Antibody Fv variants against a DUF4279 domain-containing protein

The target was a DUF4279 domain-containing protein from Alteromonadales.

Target sequence: MLDSYATLRVTSDTLSLKDINDLLGEPSDGFSKGDEYGNAKRLRNHTQWNLTLGRDKNSSLQSDILEILEFLSHKETDNLFEECSVDIFCMLSSDNGQGSFTLDQNVCDKLSKLKLPITFDFYSD

Starting Fv, numbered sequentially along each chain: VH: EVQLVESGGGLVQPGGSLRLSCAASGFTFSEYHMNWVRQAPGKGLEWVSWIFYNGKLKYYADSVKGRFTISRDNAKNSLSLQMNSLRDEDTAVYYCARDPNPPLLDEDEVWGQGTTVTVSS VL: DIQMTQSPSSVSASVGDRVTITCRASQGIDDRLAWYQQKPGKAPKFLIYAASSLQSGVPSRFSGSGSGTDFTLTISSLQPEDFATYYCLQYYSNRRTFGGGTKVEIK

Predicted structure:
Amino acid sequence: MLDSYATLRVTSDTLSLKDINDLLGEPSDGFSKGDEYGNAKRLRNHTQWNLTLGRDKNSSLQSDILEILEFLSHKETDNLFEECSVDIFCMLSSDNGQGSFTLDQNVCDKLSKLKLPITFDFYSD
Amino acid sequence: EVQLVESGGGLVQPGGSLRLSCAASGFTFSEYHMNWVRQAPGKGLEWVSWIFYNGKLKYYADSVKGRFTISRDNAKNSLSLQMNSLRDEDTAVYYCARDPNPPLLDEDEVWGQGTTVTVSS
Amino acid sequence: DIQMTQSPSSVSASVGDRVTITCRASQGIDDRLAWYQQKPGKAPKFLIYAASSLQSGVPSRFSGSGSGTDFTLTISSLQPEDFATYYCLQYYSNRRTFGGGTKVEIK
């Protein structure tokens, strides 16, 4: 059985979380550069804005990626890519040693149009 | 405060068994992959085992495969290591460790203080 | 398993010294290498991931470099709190392996 999720990751050394929220809306999770975190109250050295789909539901990886791409297609991405590093991070795990997924033409066309990197992180028995 | 507390170490004879526990608090345990790492007296660190956040995937070092079983109970916030067919070379301090979870924006790796296992005749 | 060869096994140094520690993997591991610091009687502390990325809160005197098989941890100006044992860890494969460790001692 193939478990998966997809996260749109937006990283900045210069913008705050509020700045990115103004461009994209509210994330699933995020923090600003300079925020405290952890037991030692360390300071975040960058701003992170994450939108994750598929973690708690029975959706396919392709449909999660497509939903992220549709979300982005309605935004002004020039400003985003100027100030931020952006990718789609995909987690895949198989509990029986194998699995497959499909990126169809529609997804591939949208990735190309947005010039958006996609990163796969695999786990298997 | 994020905490990991190991227990269950002790003295055991070769060929015996022991079950280690790690109690987690201060974070959502079911979202994090977990490790066991050991350190023999005067020696370096040795990774022992790893378990996926939902428990469906488990990896083992060659030195322990077939003898040790990692497990987790997400309802009880606990990680376990069942150690069977123990050998002298399994003598070590055993740490549980929580991986970071960057997709959930947690870059901290967290370690317990360890529990000591001594395998001796 | 991927073998991690760490050198030197120990180094004697004074406060203010530049210290360089190396790790060599038995096969290519891209940048999937972490560095840890451990003081006696304590659990290890995470310093660097992805070969060169400093964990937040780690002093900037620490730096990591390398990719493929050869990796370096550098402390640019050694401080009293840096006397410790340092380990590399590869996480390229699902069976992680540590280097043998490098003890940094007071000269």

All structures and binding effects here were computed, and none was measured.

The first trial was heavy L104I in CDR-H3, where the leucine only grazed target Asp29. The variant was predicted to gain a great deal of affinity and became the reference. Heavy Ile104 rested against target Phe31, and other contacts shifted, with heavy Pro103 reaching target Thr7. The differently branched side chain probably seated the loop better.

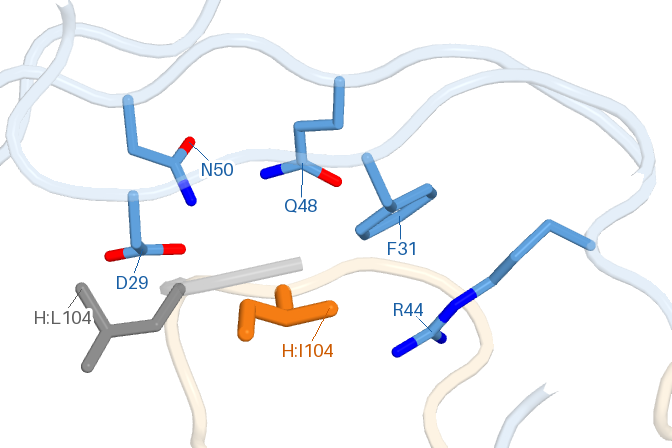
Heavy L104I near target Asp29 and Phe31, with the old binder laid onto the new pose, the old side chain gray, the new one orange and target residues blue. Only one of the repeated predictions is pictured each time, with dashes for its possible hydrogen bonds; only those that persist from model to model count as bonds in the text.

Heavy D106L replaced a CDR-H3 aspartate that lightly touched target Tyr37, Arg44, Asn45 and His46. As a result, much predicted affinity was lost. The variant could not be placed reliably on the target, but a leucine plausibly suited this polar, partly basic patch poorly.

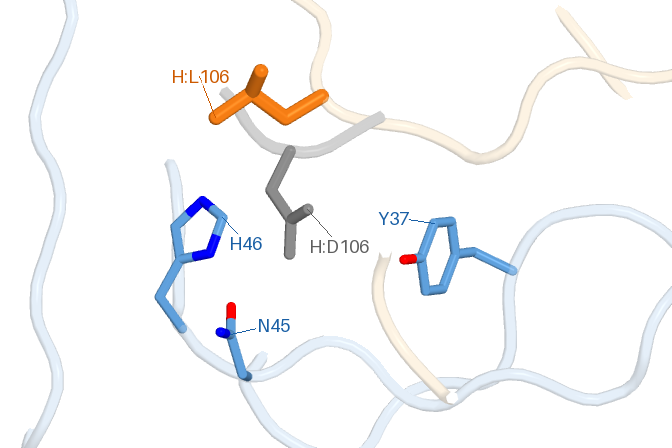
Heavy D106L laid onto the reference pose, beside target Tyr37, Asn45 and His46.

Heavy I104S exchanged the isoleucine lying against target Phe31 for a small polar residue. Modelled binding went down sharply. No dependable pose emerged, though serine may have been too short to reach the aromatic ring.

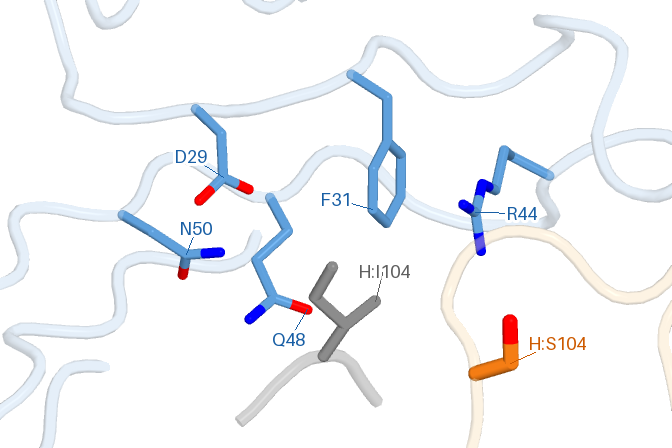
Heavy I104S laid onto the reference pose, near target Phe31 and Asn50.

Heavy N101K altered a CDR-H3 asparagine that brushed target Tyr5 and Arg55. The prediction placed it below the reference. The lysine formed a salt bridge with target Asp29 but sat close to the positive target Arg55, and heavy Glu107 lost its bridge to target Arg44. Those costs apparently outweighed the new pairing.

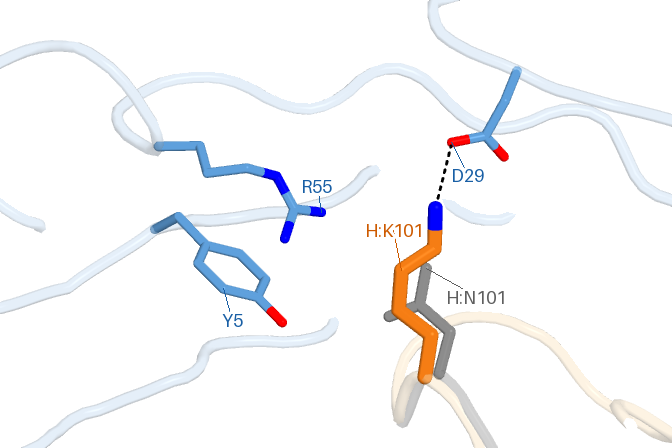
Heavy N101K with target Tyr5, Asp29 and Arg55.

Heavy D108Q neutralized a CDR-H3 aspartate that lay against target Tyr37 and formed a salt bridge with target Arg42. It probably left the Fv binding far less tightly, according to the calculation. The bound arrangement was uncertain, but losing the charge opposite the arginine was a likely cause.

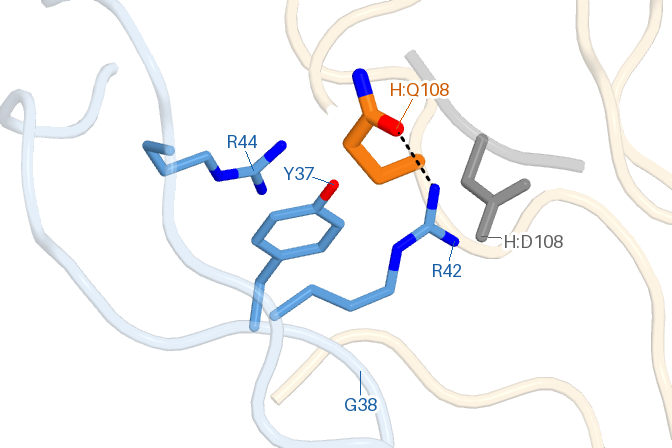
Heavy D108Q with target Tyr37 and Arg42.

Light S56R changed a CDR-L2 serine that touched and hydrogen-bonded to target Tyr37 and Asn45. Per the model, the mutation probably lowered affinity. The arginine kept target Asn45, but its backbone bonded to target Arg42 in place of Tyr37, and light Phe46 and Gln55 lost hydrogen bonds to the target. Its bulk may have displaced this target loop.

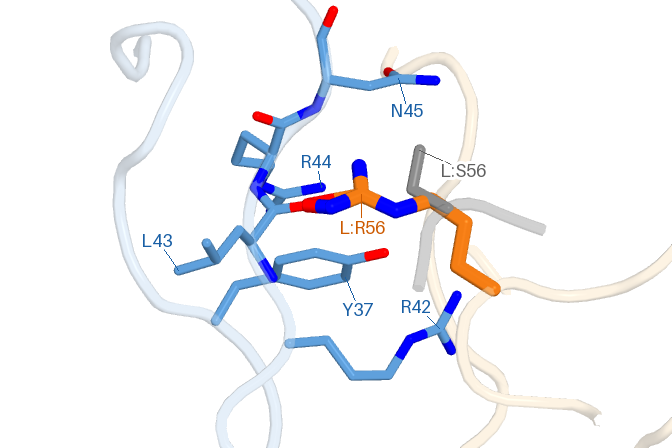
Light S56R with target Tyr37, Arg42 and Asn45.

Heavy D106G removed the side chain that skimmed target Tyr37 and the stretch from Arg44 to His46. The variant was predicted to lose much of its affinity, and it had no trustworthy pose. Glycine may have loosened CDR-H3, although the similar result with leucine suggested that the aspartate itself mattered.

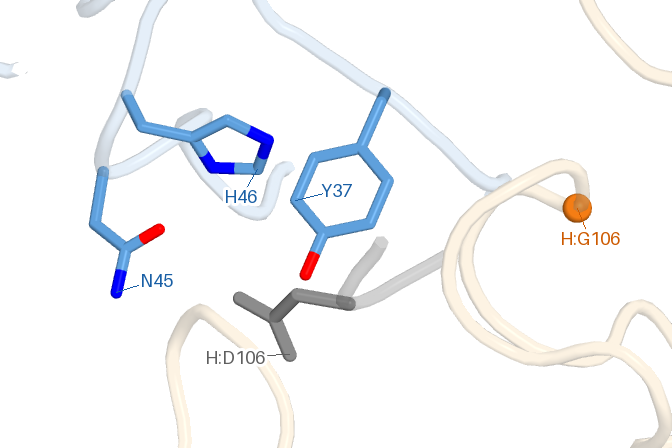
Heavy D106G laid onto the reference pose, beside target Tyr37, Asn45 and His46.

Heavy P103V replaced a CDR-H3 proline that sat on target Tyr5, Thr7 and Phe89, its backbone hydrogen-bonded to target Arg9 and Gln48. Predicted affinity was gained as a result, and this variant became the reference. Valine kept those contacts and also packed against target Arg9, though some contacts with target Tyr37 and Arg42 were lost elsewhere. It probably fitted the strand surface more fully than the proline ring.

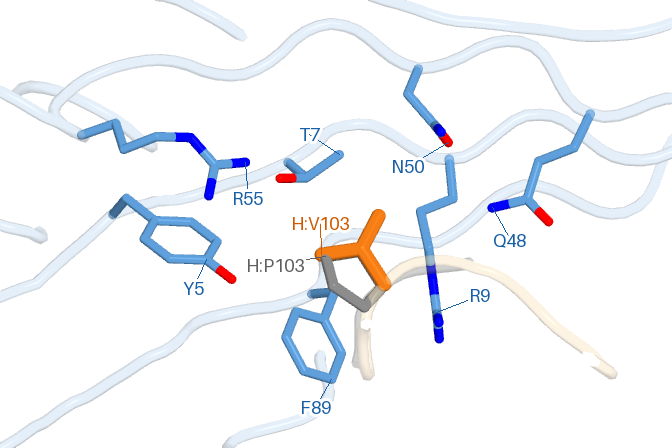
Heavy P103V with target Tyr5, Thr7, Arg9 and Phe89.

Heavy I104N put an amide in place of the isoleucine touching target Phe31. Computed binding went up, so the reference now carried heavy Val103 and Asn104. The asparagine stayed against the ring and hydrogen-bonded to target Asn50, while heavy Glu31 gained a salt bridge to target Arg55. Asparagine seemed to combine the ring contact that leucine missed with a polar group on a longer reach than serine's.

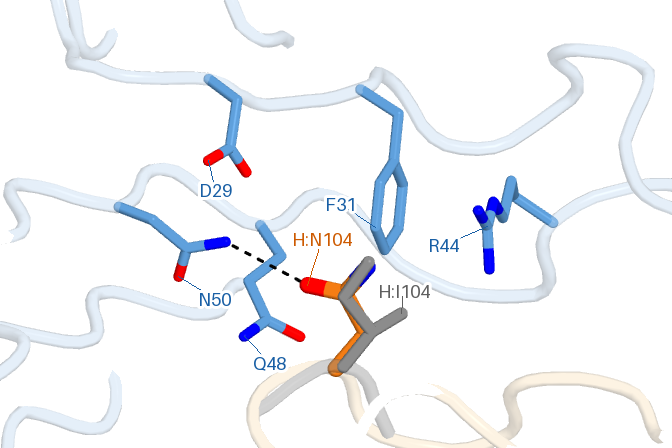
Heavy I104N with target Phe31 and Asn50.

Heavy H33L changed a CDR-H1 histidine in marginal contact with target Met91 and Tyr123. The prediction put it about level with the reference, which was kept. Leucine settled against target Tyr123, while the bridge from heavy Glu31 to target Arg55 disappeared, so the effects may have cancelled.

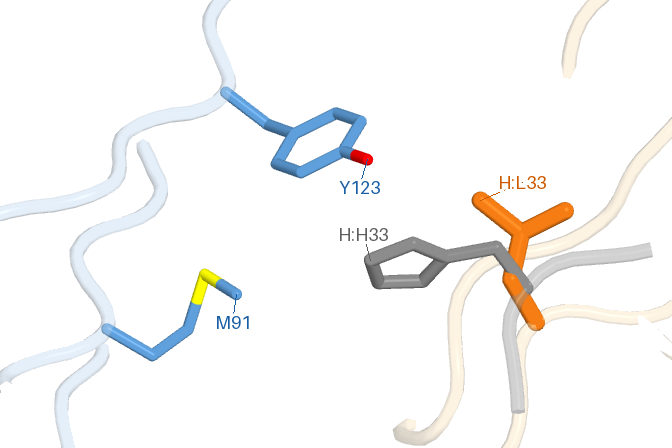
Heavy H33L with target Met91 and Tyr123.

Heavy H33A trimmed the same histidine, at the fringe of target Met91 and Tyr123, to a methyl group. In the model it probably left the Fv binding about as tightly, and it was not carried forward. Alanine made no lasting target contact, and other binder residues both gained and lost contacts. This side chain apparently contributed little.

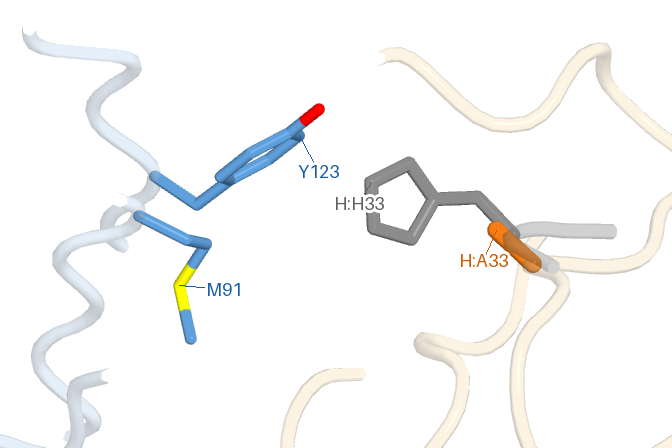
Heavy H33A with target Met91 and Tyr123.

Heavy L57Y enlarged a CDR-H2 leucine nestled against target Asp95, Tyr123, Ser124 and Asp125. Per the model, this probably reduced affinity. The tyrosine hydrogen-bonded to the backbone of target Ser94 and Asp95 but left target Tyr123 and Ser124, and heavy Pro102 came off target Met91. The new bonds seemingly did not repay the disturbed packing.

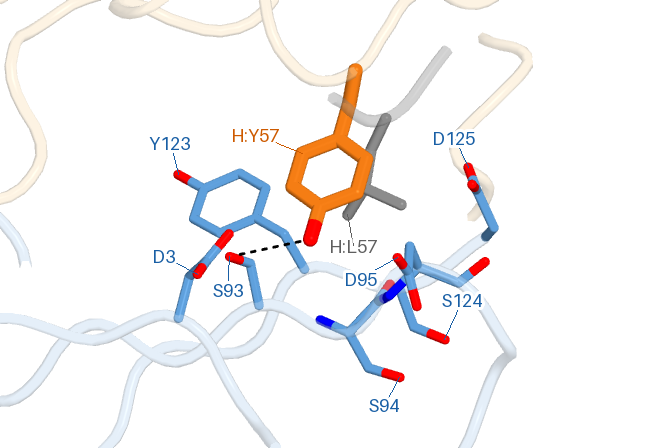
Heavy L57Y with target Ser94, Asp95, Tyr123 and Ser124.

Light N94Q lengthened a CDR-L3 asparagine that just reached target Ser124. The variant was expected to keep roughly the affinity of the reference, which stayed in place. Glutamine hydrogen-bonded to that serine's backbone, perhaps gaining little over a bond to water.

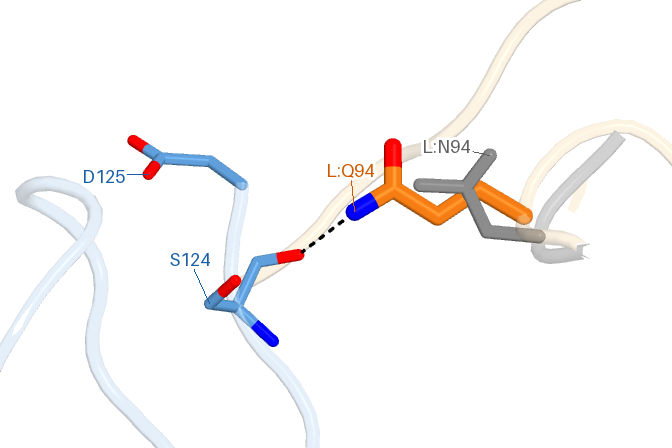
Light N94Q with target Ser124 and Asp125.

Heavy V103P restored proline, now beside heavy Asn104, where valine had covered target Tyr5, Thr7, Arg9 and Phe89. The result was a large loss of predicted affinity. Proline kept the backbone hydrogen bonds but gave up the packing against target Arg9, and heavy Leu57 lost target Asp125. That supported a better fit for valine, although the contacts did not explain the size of the drop.

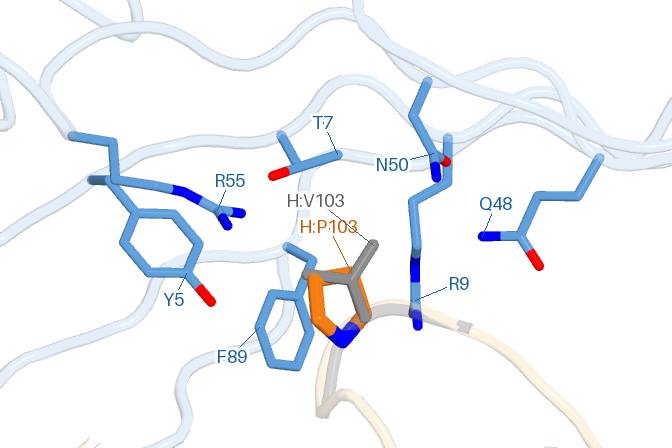
Heavy V103P with target Tyr5, Thr7, Arg9 and Phe89.

Heavy D108E added a methylene to the aspartate that touched target Tyr37 and paired with target Arg42. Modelled binding went down. Glutamate kept the salt bridge and also reached target Gly38, but light Gln55 and Ser56 lost hydrogen bonds to target Tyr37 and Leu43, respectively. The extra length may have nudged the target loop away from the light chain.

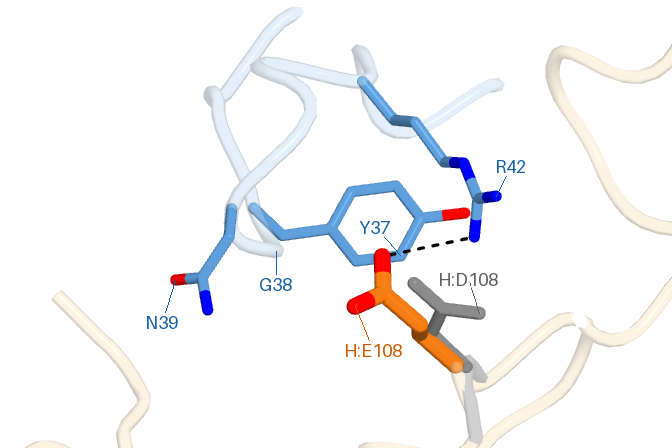
Heavy D108E with target Tyr37, Gly38 and Arg42.

Heavy L105G stripped the side chain from a CDR-H3 leucine whose backbone hydrogen-bonded to target Gln48. The calculation ranked it below the reference. Glycine lost that bond and had only faint contact with target His46 and Gln48. Its neighbours gained polar contacts, but added flexibility probably cost more.

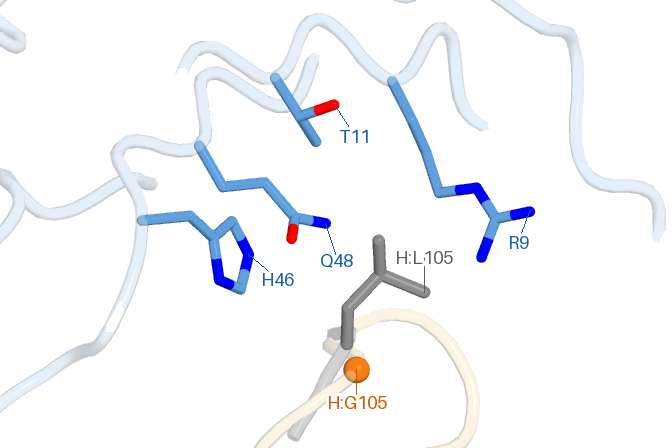
Heavy L105G with target His46 and Gln48.

Heavy E107W replaced the CDR-H3 glutamate that formed a salt bridge with target Arg44. By prediction, it probably left the Fv binding less tightly. Tryptophan merely grazed target Tyr37, and heavy Asp108 lost its packing against target Arg42. Heavy Asp106 took over the bridge to target Arg44, apparently without making up the difference.

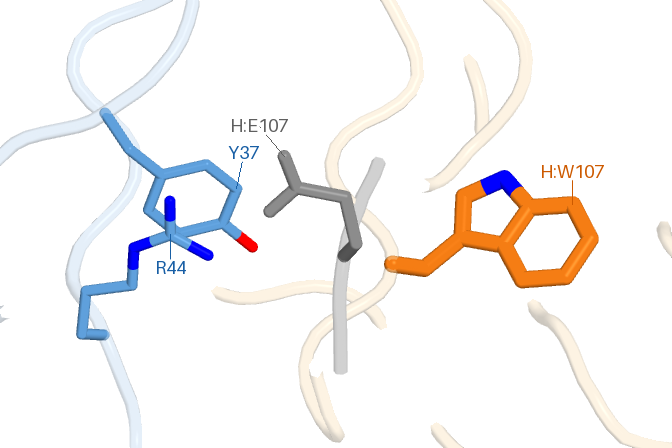
Heavy E107W with target Tyr37 and Arg44.

The best design overall carried heavy P103V and L104N. It was predicted to bind far better than the start, with a confidently modelled interface.

Its sequence: VH: EVQLVESGGGLVQPGGSLRLSCAASGFTFSEYHMNWVRQAPGKGLEWVSWIFYNGKLKYYADSVKGRFTISRDNAKNSLSLQMNSLRDEDTAVYYCARDPNPVNLDEDEVWGQGTTVTVSS VL: DIQMTQSPSSVSASVGDRVTITCRASQGIDDRLAWYQQKPGKAPKFLIYAASSLQSGVPSRFSGSGSGTDFTLTISSLQPEDFATYYCLQYYSNRRTFGGGTKVEIK

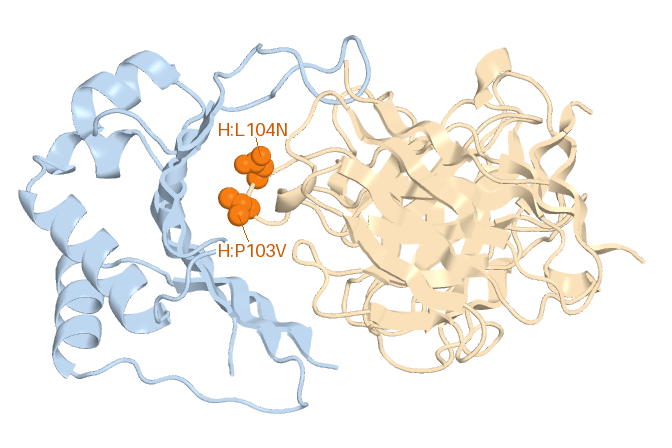
The whole final complex, with the target pale blue, the binder pale orange and the side chains of heavy Val103 and Asn104 as orange spheres.

For this target, the predictions favored an interface built around heavy CDR-H3. Against the target strands, they preferred a compact, branched valine at heavy 103, covering target Tyr5, Thr7, Arg9 and Phe89. At heavy 104 they favored a side chain that met target Phe31, with asparagine, which also bonded to target Asn50, ahead of isoleucine, and both well ahead of leucine or serine. Facing the basic target loop around Arg42 and Arg44, they favored the acidic run of heavy Asp106, Glu107 and Asp108, with length as well as charge counting at the last position.

Around that core, the predictions favored leucine at heavy 57, which joined the untested heavy Trp50 and Phe52 against target Tyr123, and a small polar serine at light 56. Heavy 33 and light 94 tolerated the substitutions tried. The changes to avoid, by these predictions, were removing the CDR-H3 acids, putting glycine at heavy 105 or 106, placing lysine at heavy 101 beside target Arg55, and adding bulk at heavy 57 or light 56.